Client: The target is the chaperone NapD from Gammaproteobacteria: MPNDALHIASFLVHVQPEECKTVAQWLAAQPDSEIRAEDPSGKLVVVMESEREGRILDLIDAVQTRPGVLGAALVYHQMLEPGTADEPADSVEQQAPAEGMPT

My starting minibinder is: SRNKKKIKRLAVEIMSAAAQLLIKLDNLDDDEKVIEFRQTLMEQMTFLRIAIKVSPEDGGDPGEIIELLEQFLKSLKQMEKSLDKEIEEQKKKQ

Modelled complex:
């Protein structure tokens, strides 16, 4: 089976205030990305989903080439395993949750 | 499935809320209270990352995972309220 875990990441983009609208529109047009917050200093919180972590890193690199972008950096990264929250079709009785696995 | 969509949605909300808390923390002078907020946030995000890696083959219960995520999001929102008060307090000192 492919091990296509879902990666969910938040990253911060810091933009000169006069370019913030343009950069935000560019980010919102990118696949699987969503702007979640903007603060007055021109910091944008972006959340992205991808089955491939490299796509997230590629977007962070690409946004840094946009005019007025002062920086971009990954903030948090969560991976959801392929089987997370899937239940068998046979309605198996639930067990108590196990402790989390080490990373 | 419906549970997987809900877990994904909660994870997105948590990632967003945690990043917004970091922005607020970066705007404050690092006193002992602010350092404690940073440590609490880091510990919660680390625990969350471990907790939601559980798969059905490991006996994970999706309902309990969802409840855990809802509790974490609520905790982050409570931290935000406390942090907003600290922001106002530090503004008064300026």
């Amino acid at each position: 089976m492919p091990n296509d875990a879902l990666h969910i990441a938040s990253f911060l983009v810091h933009v000169q205030p006069e370019e913030c609208k343009t950069v935000a529109q560019w980010l919102a047009a990118q696949p699987d990305s969503e702007i979640r917050a903007e603060d007055p200093s021109g910091k944008l919180v972006v959340v992205m989903e991808s089955e491939r972590e490299g796509r997230i890193l590629d977007l962070i690199d690409a946004v840094q080439t946009r005019p007025g972008v002062l920086g971009a950096a990954l903030v948090y990264h969560q991976m959801l395993e392929p089987g997370t929250a899937d239940e068998p079709a046979d309605s198996v009785e639930q067990q108590a949750p196990a402790e989390g696995m080490p990373t | 499935s419906r549970n997987k969509k809900k877990i994904k949605r909660l994870a997105v909300e948590i990632m967003s809320a945690a990043a917004q808390l970091l922005i607020k923390l970066d705007n404050l002078d690092d006193d002992e209270k602010v350092i404690e907020f940073r440590q609490t946030l880091m510990e919660q995000m680390t625990f969350l990352r471990i907790a939601i890696k559980v798969s059905p083959e490991d006996g994970g219960d999706p309902g309990e995972i969802i409840e855990l995520l809802e509790q974490f999001l609520k905790s982050l929102k409570q931290m935000e309220k406390s942090l907003d008060k600290e922001i106002e307090e530090q503004k008064k000192k300026q």

All structures and binding changes here are computed predictions, not observations.

Is complex formation favoured by E13D+P56Q? Binder Glu13 forms a salt bridge with target Arg36, and Pro56 rests against target Gly83.

Consultant: Formation is predicted to be unaffected, so the parent sequence stays. Asp13 keeps the bridge and Gln56 hydrogen-bonds to target Glu81 and Thr84, but the binder shifts and loses packing elsewhere, perhaps cancelling any gain.

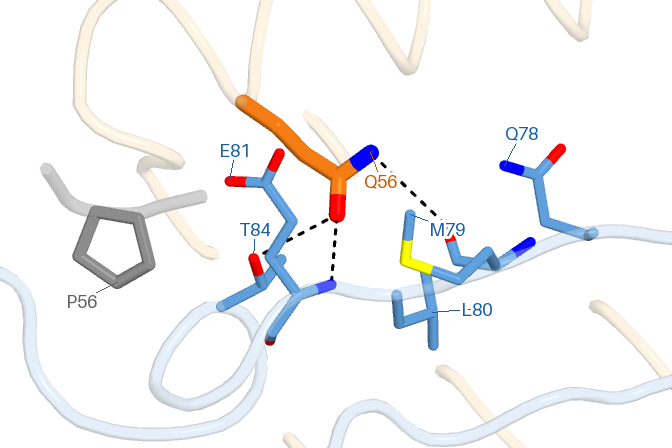
P56Q near target Glu81 and Thr84, with the old side chain gray, the new one orange and target residues blue. Throughout, dashed lines are the polar contacts of just the one model drawn; the text counts only contacts that most of the models share.

Client: What happens with S16W+D58F? Ser16 lies against target Arg36; Asp58 has no stable contact.

Consultant: Predicted binding drops sharply, with no reliable placement for the binder. Tryptophan may be too bulky beside Arg36, though Phe58 could contribute.

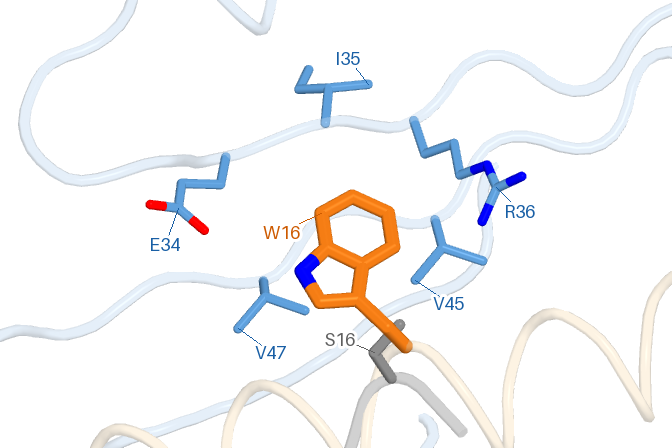
S16W near target Arg36, Val45 and Val47.

Client: Would M15Q+P62L+E64F be stronger or weaker? Met15 touches target Ile8, Ser10, Tyr76 and Gln78, Pro62 touches target Ala85, and Glu64 has no steady partner.

Consultant: Much weaker, the model suggests, and it finds no convincing complex. Polar glutamine may suit that largely hydrophobic patch poorly, but no change is isolated.

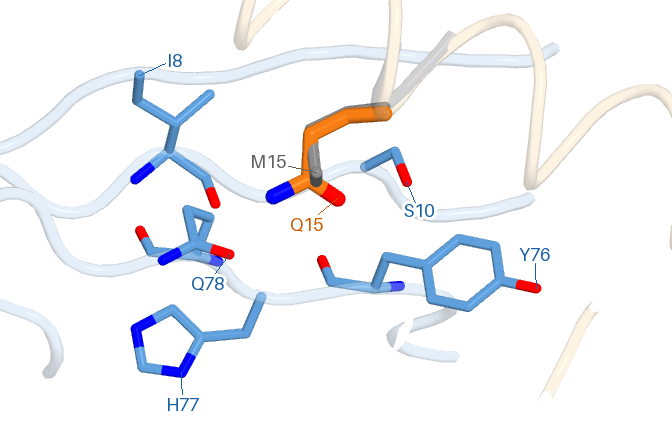
M15Q near target Ile8, Ser10, Tyr76 and Gln78.

Client: Is D58M, at that non-contacting helix 2 position, worse than the parent sequence?

Consultant: No, it is predicted to be better, and becomes the parent sequence. Met58 makes no lasting contact either, so the contacts don't explain the gain.

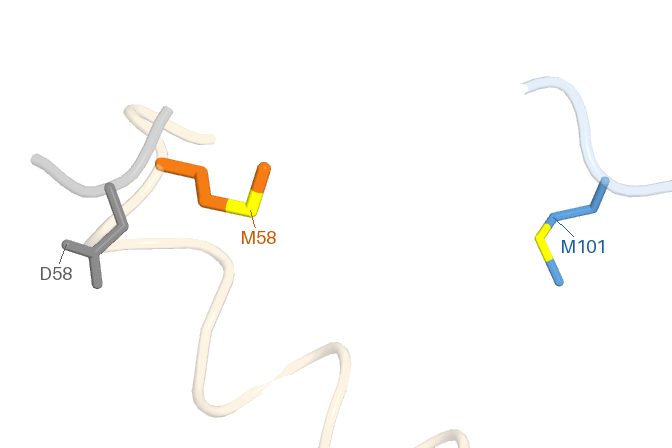
D58M with target Met101.

Client: Does S16A do anything? Ser16 now hydrogen-bonds to target Arg36.

Consultant: Not really, it is predicted to be neutral and isn't kept. Ala16 still lies against Arg36, so the hydrogen bond appears dispensable.

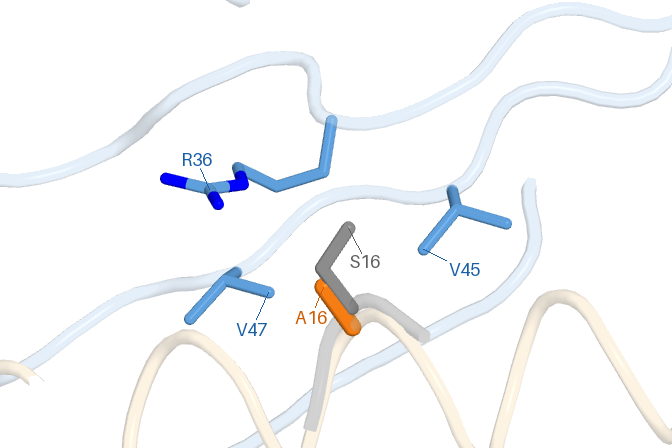
S16A near target Arg36, Val45 and Val47.

Client: Explain what I23F does. Ile23 nestles against target Leu12, Asp39, Lys43 and Val45.

Consultant: It leaves modelled binding about unchanged, so isoleucine stays. Phe23 retains Asp39 and Lys43 but loses Leu12 and Val45; new contacts from neighbouring binder residues may compensate.

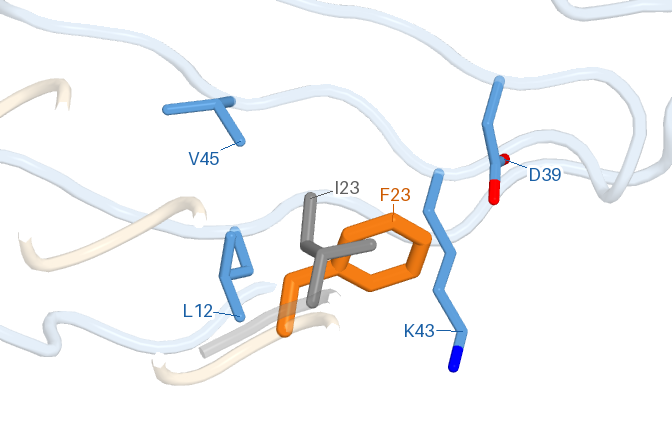
I23F near target Leu12, Asp39, Lys43 and Val45.

Client: Is formation favoured by M45L? Binder Met45 leans on target Tyr76.

Consultant: Strongly disfavoured in the prediction, with no dependable binding arrangement. Branched leucine may fit less readily than flexible methionine in this particular parent sequence.

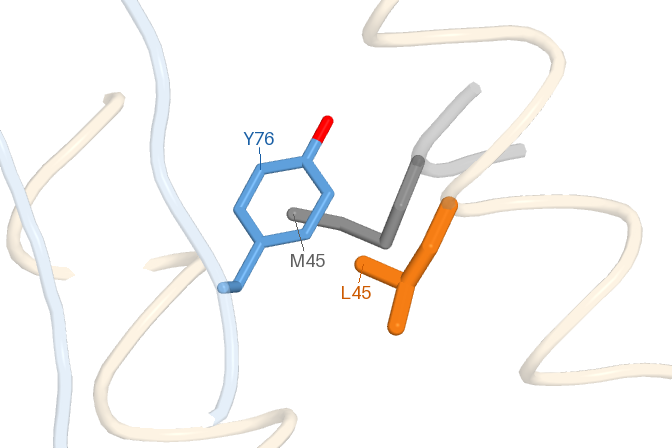
M45L beside target Tyr76.

Client: Suppose I introduce A18L+L22W+L48Q. Ala18 and Leu22 touch target Tyr76, and Leu48 grazes target Gln78.

Consultant: Expected binding falls steeply, and the model cannot place the binder with confidence. Larger side chains may crowd Tyr76, or Gln48 may disturb packing between the binder's helices.

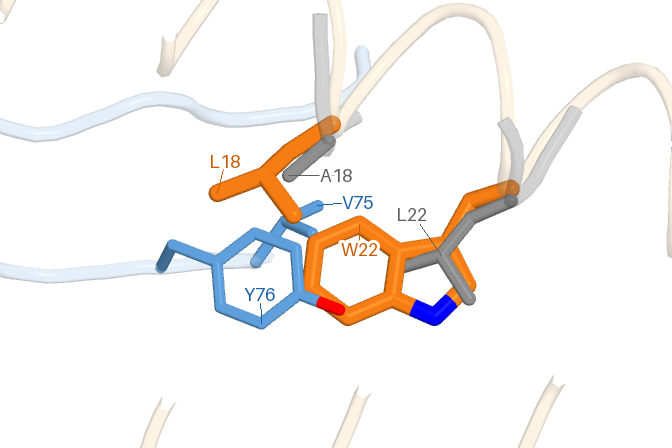
A18L and L22W near target Val75 and Tyr76.

Client: Would K8R+M15A be stronger or weaker? Lys8 touches target Leu6 and pairs with Glu49; Met15 meets target Ser10, Tyr76 and Gln78.

Consultant: Much stronger, by prediction, and both changes enter the parent sequence. Arg8 keeps lysine's contacts and adds target Ile8. Ala15 keeps Tyr76 and the backbone hydrogen bond to Ser10, while binder Ala11, Val12 and Ile14 gain packing. A smaller residue 15 may let helix 1 settle closer, though the credit cannot be divided.

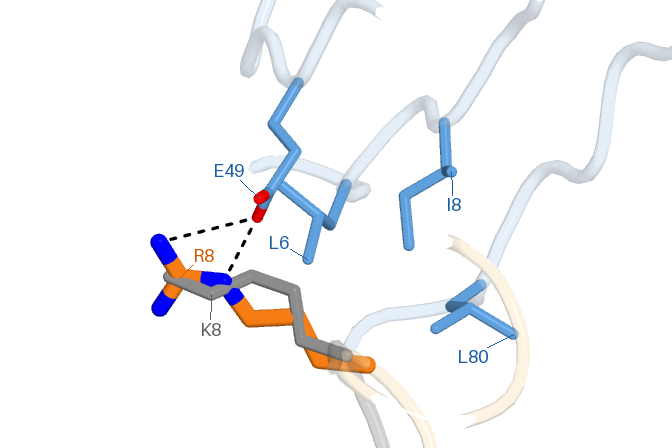
K8R near target Leu6, Ile8 and Glu49.

Client: Is R2Q+A19V worse than the parent sequence? Arg2 has no regular contact; Ala19 sits against target Leu12, Val45 and Val75.

Consultant: Yes, it is predicted to be far worse. Gln2 remains unengaged, while Val19 keeps those partners and adds target Ser10. Despite the extra contact, valine probably overfills a snug site and suits a helix less well.

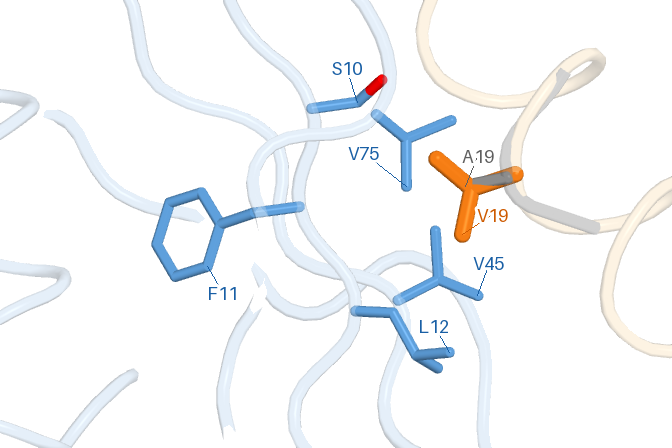
A19V among target Ser10, Leu12, Val45 and Val75.

Client: Does Q20E+N27T+I52M do anything? Gln20 touches target Ala37, Asn27 brushes target Asp39 and Ser41, and Ile52 touches target Gln78.

Consultant: Yes, it weakens predicted binding. Glu20 and Met52 keep their partners, while Thr27 loses touch. The contacts explain little, though added negative charge may be unwelcome on this acidic target.

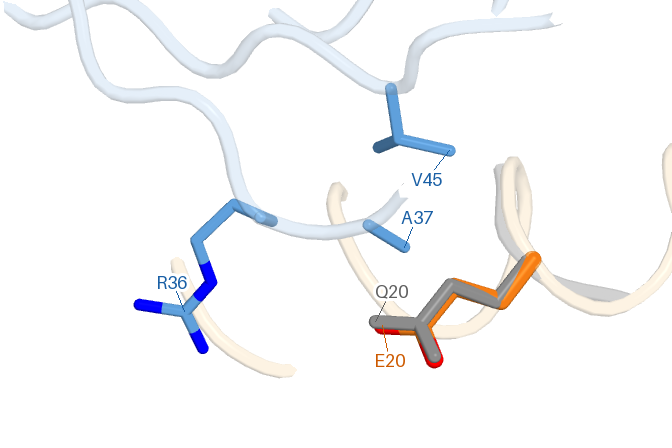
Q20E near target Arg36, Ala37 and Val45.

Client: Explain what V12K+K53A+Q94N does. Val12 contacts target Ile8, Val47 and Glu49; the other positions have no steady partners.

Consultant: It leaves computed binding much the same and isn't carried forward. Lys12 gains a salt bridge to Glu49 but loses Ile8, and binder Ser16 loses its hydrogen bond to target Arg36, plausibly an even trade.

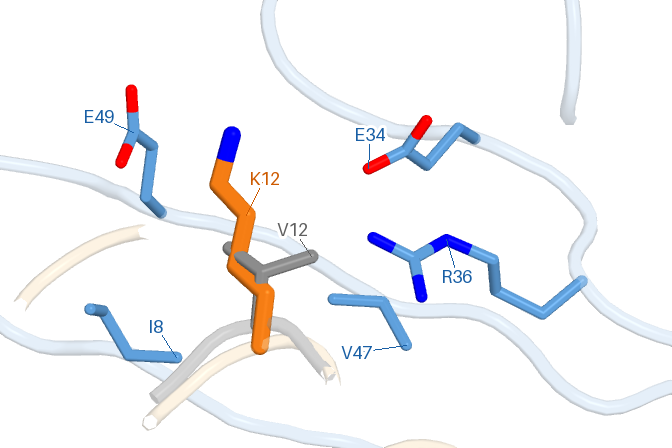
V12K near target Ile8, Val47 and Glu49.

Client: Is formation favoured by A11V+V12Q+M45L? Ala11 touches target Ile8, Val12 is as before, and Met45 touches target Val75 and Tyr76.

Consultant: Favoured, the model predicts, and this variant becomes the parent sequence. Val11 adds target Gln78, and Gln12 hydrogen-bonds to target Arg36 and Glu49, perhaps offsetting the bonds to Arg36 that binder Glu13 and Ser16 lose. Leu45 holds Tyr76. Its earlier penalty apparently depends on its surroundings, possibly Met15, but nothing shows that leucine itself helps.

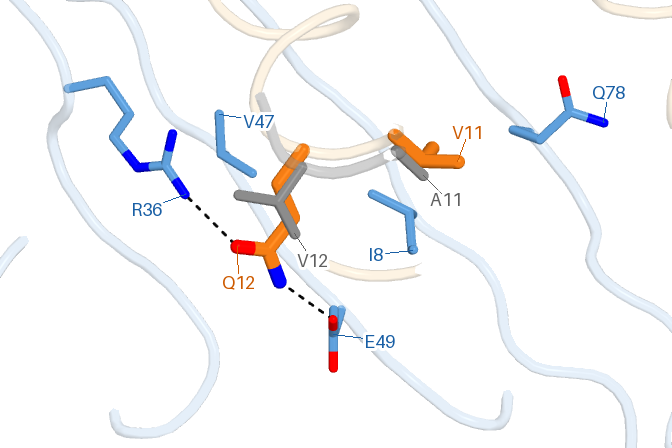
A11V and V12Q near target Ile8, Arg36, Glu49 and Gln78.

Client: What happens to binding with I52Q? Ile52 rests on target Gln78.

Consultant: Predicted binding decreases. Gln52 adds a hydrogen bond to Gln78, but binder Ile7 and Gln12 each lose a packing partner. Isoleucine's branched, nonpolar shape may matter more than the bond, which would also fit the Met52 variant.

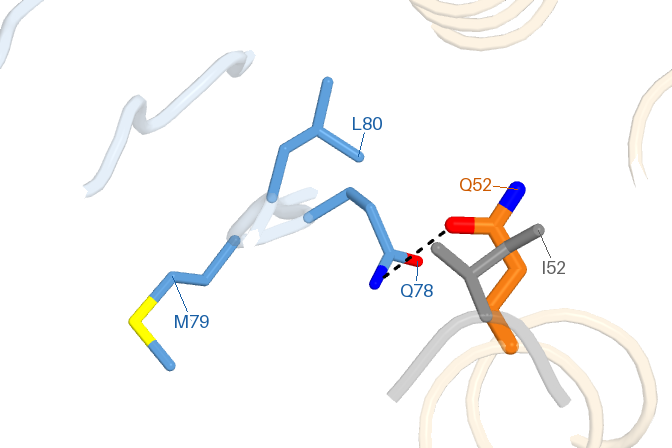
I52Q near target Gln78 and Leu80.

Client: Would E13Y+I23R be stronger or weaker? Glu13 now only skims target Arg36; Ile23 touches target Leu12, Asp39 and Lys43.

Consultant: Far weaker, the prediction suggests. Neither new residue holds a contact, the binder moves, and Gln12 and Ala15 lose packing. Arginine probably suits the spot between hydrophobic Leu12 and positive Lys43 poorly, though Tyr13 may share responsibility.

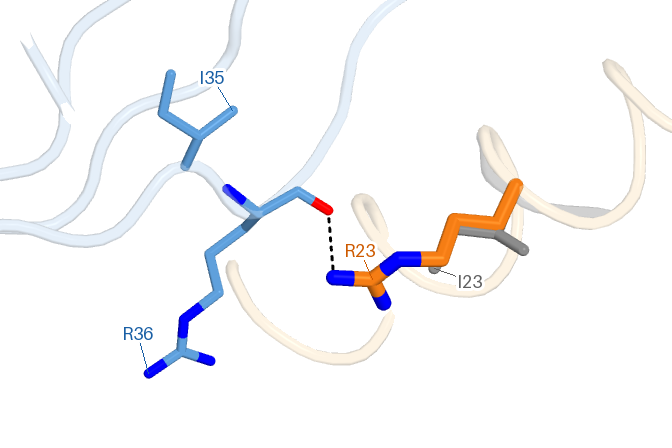
I23R with target Ile35 and Arg36.

Client: Is N3D+A18K+L48K worse than the parent sequence? All have only glancing target contacts: Asn3 with Ala85 and Glu87, Ala18 with Val75, and Leu48 with Tyr76 and Gln78.

Consultant: Yes, much worse in the model. The binder repositions, Asp3 and Lys48 disengage, and Lys18 meets target Tyr76 as binder Leu45 loses it. Long, charged side chains may disrupt this nonpolar patch.

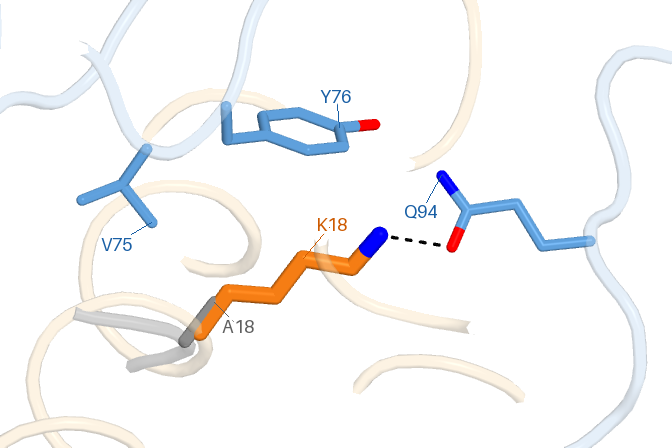
A18K near target Val75 and Tyr76.

Client: Does K4A do anything? Lys4 lies against target Ala85.

Consultant: Not really, it is predicted to be neutral, so lysine stays. Ala4 only grazes target Ala85 and Asp86, suggesting this loop contact contributes little.

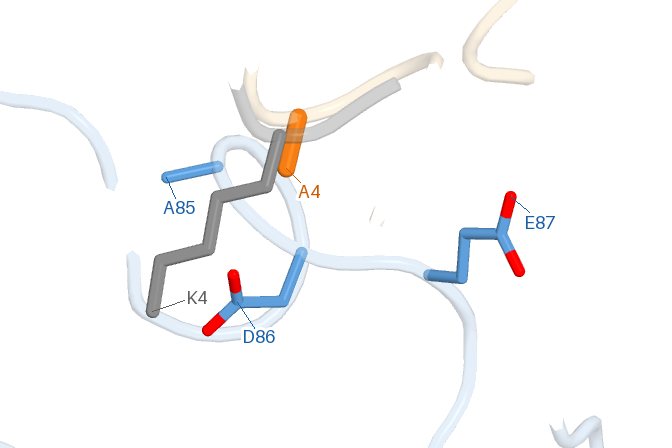
K4A near target Ala85, Asp86 and Glu87.

Client: Which design is best overall, and what does this target want?

Consultant: The best carries K8R+A11V+V12Q+M15A+M45L+D58M and is predicted to bind far better than the start: SRNKKKIRRLVQEIASAAAQLLIKLDNLDDDEKVIEFRQTLMEQLTFLRIAIKVSPEMGGDPGEIIELLEQFLKSLKQMEKSLDKEIEEQKKKQ

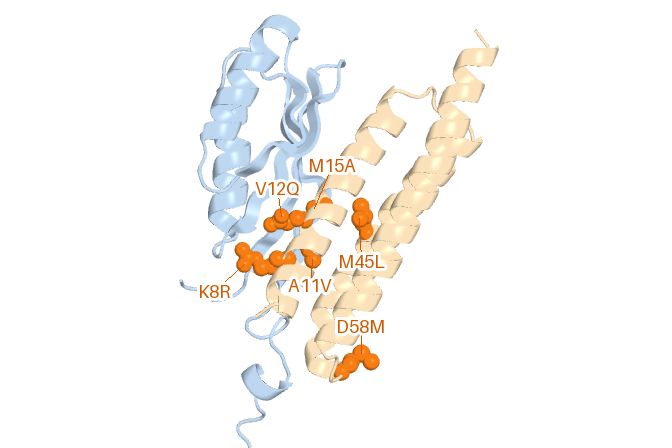
The final complex, with the target pale blue, the binder pale orange and changed side chains as orange spheres.

The predictions favor helix 1 lying closely along the target's strands. They favor small binder residues at its centre: Ala15 against target Ser10 and Tyr76, Ala19 against target Leu12, Val45 and Val75, and serine or alanine at 16. Polar partners for the target's charges fit nearby, with Arg8 pairing with Glu49, Gln12 linking Arg36 and Glu49, and Asp26 pairing with Lys43.

Nonpolar side chains suit the remaining packing: binder Val11 on target Ile8, Ile23 on target Leu12, Leu45 on target Tyr76, and Ile52 on target Gln78. Met58 is favored for unclear reasons.

The modelled results argue against bulk at binder positions 16, 18 and 19, positive charge at 18, 23 and 48, and glutamine at 15 or 52. Most of those warnings come from combined changes, so they are tentative. An extra contact or hydrogen bond alone does not reliably improve predicted binding.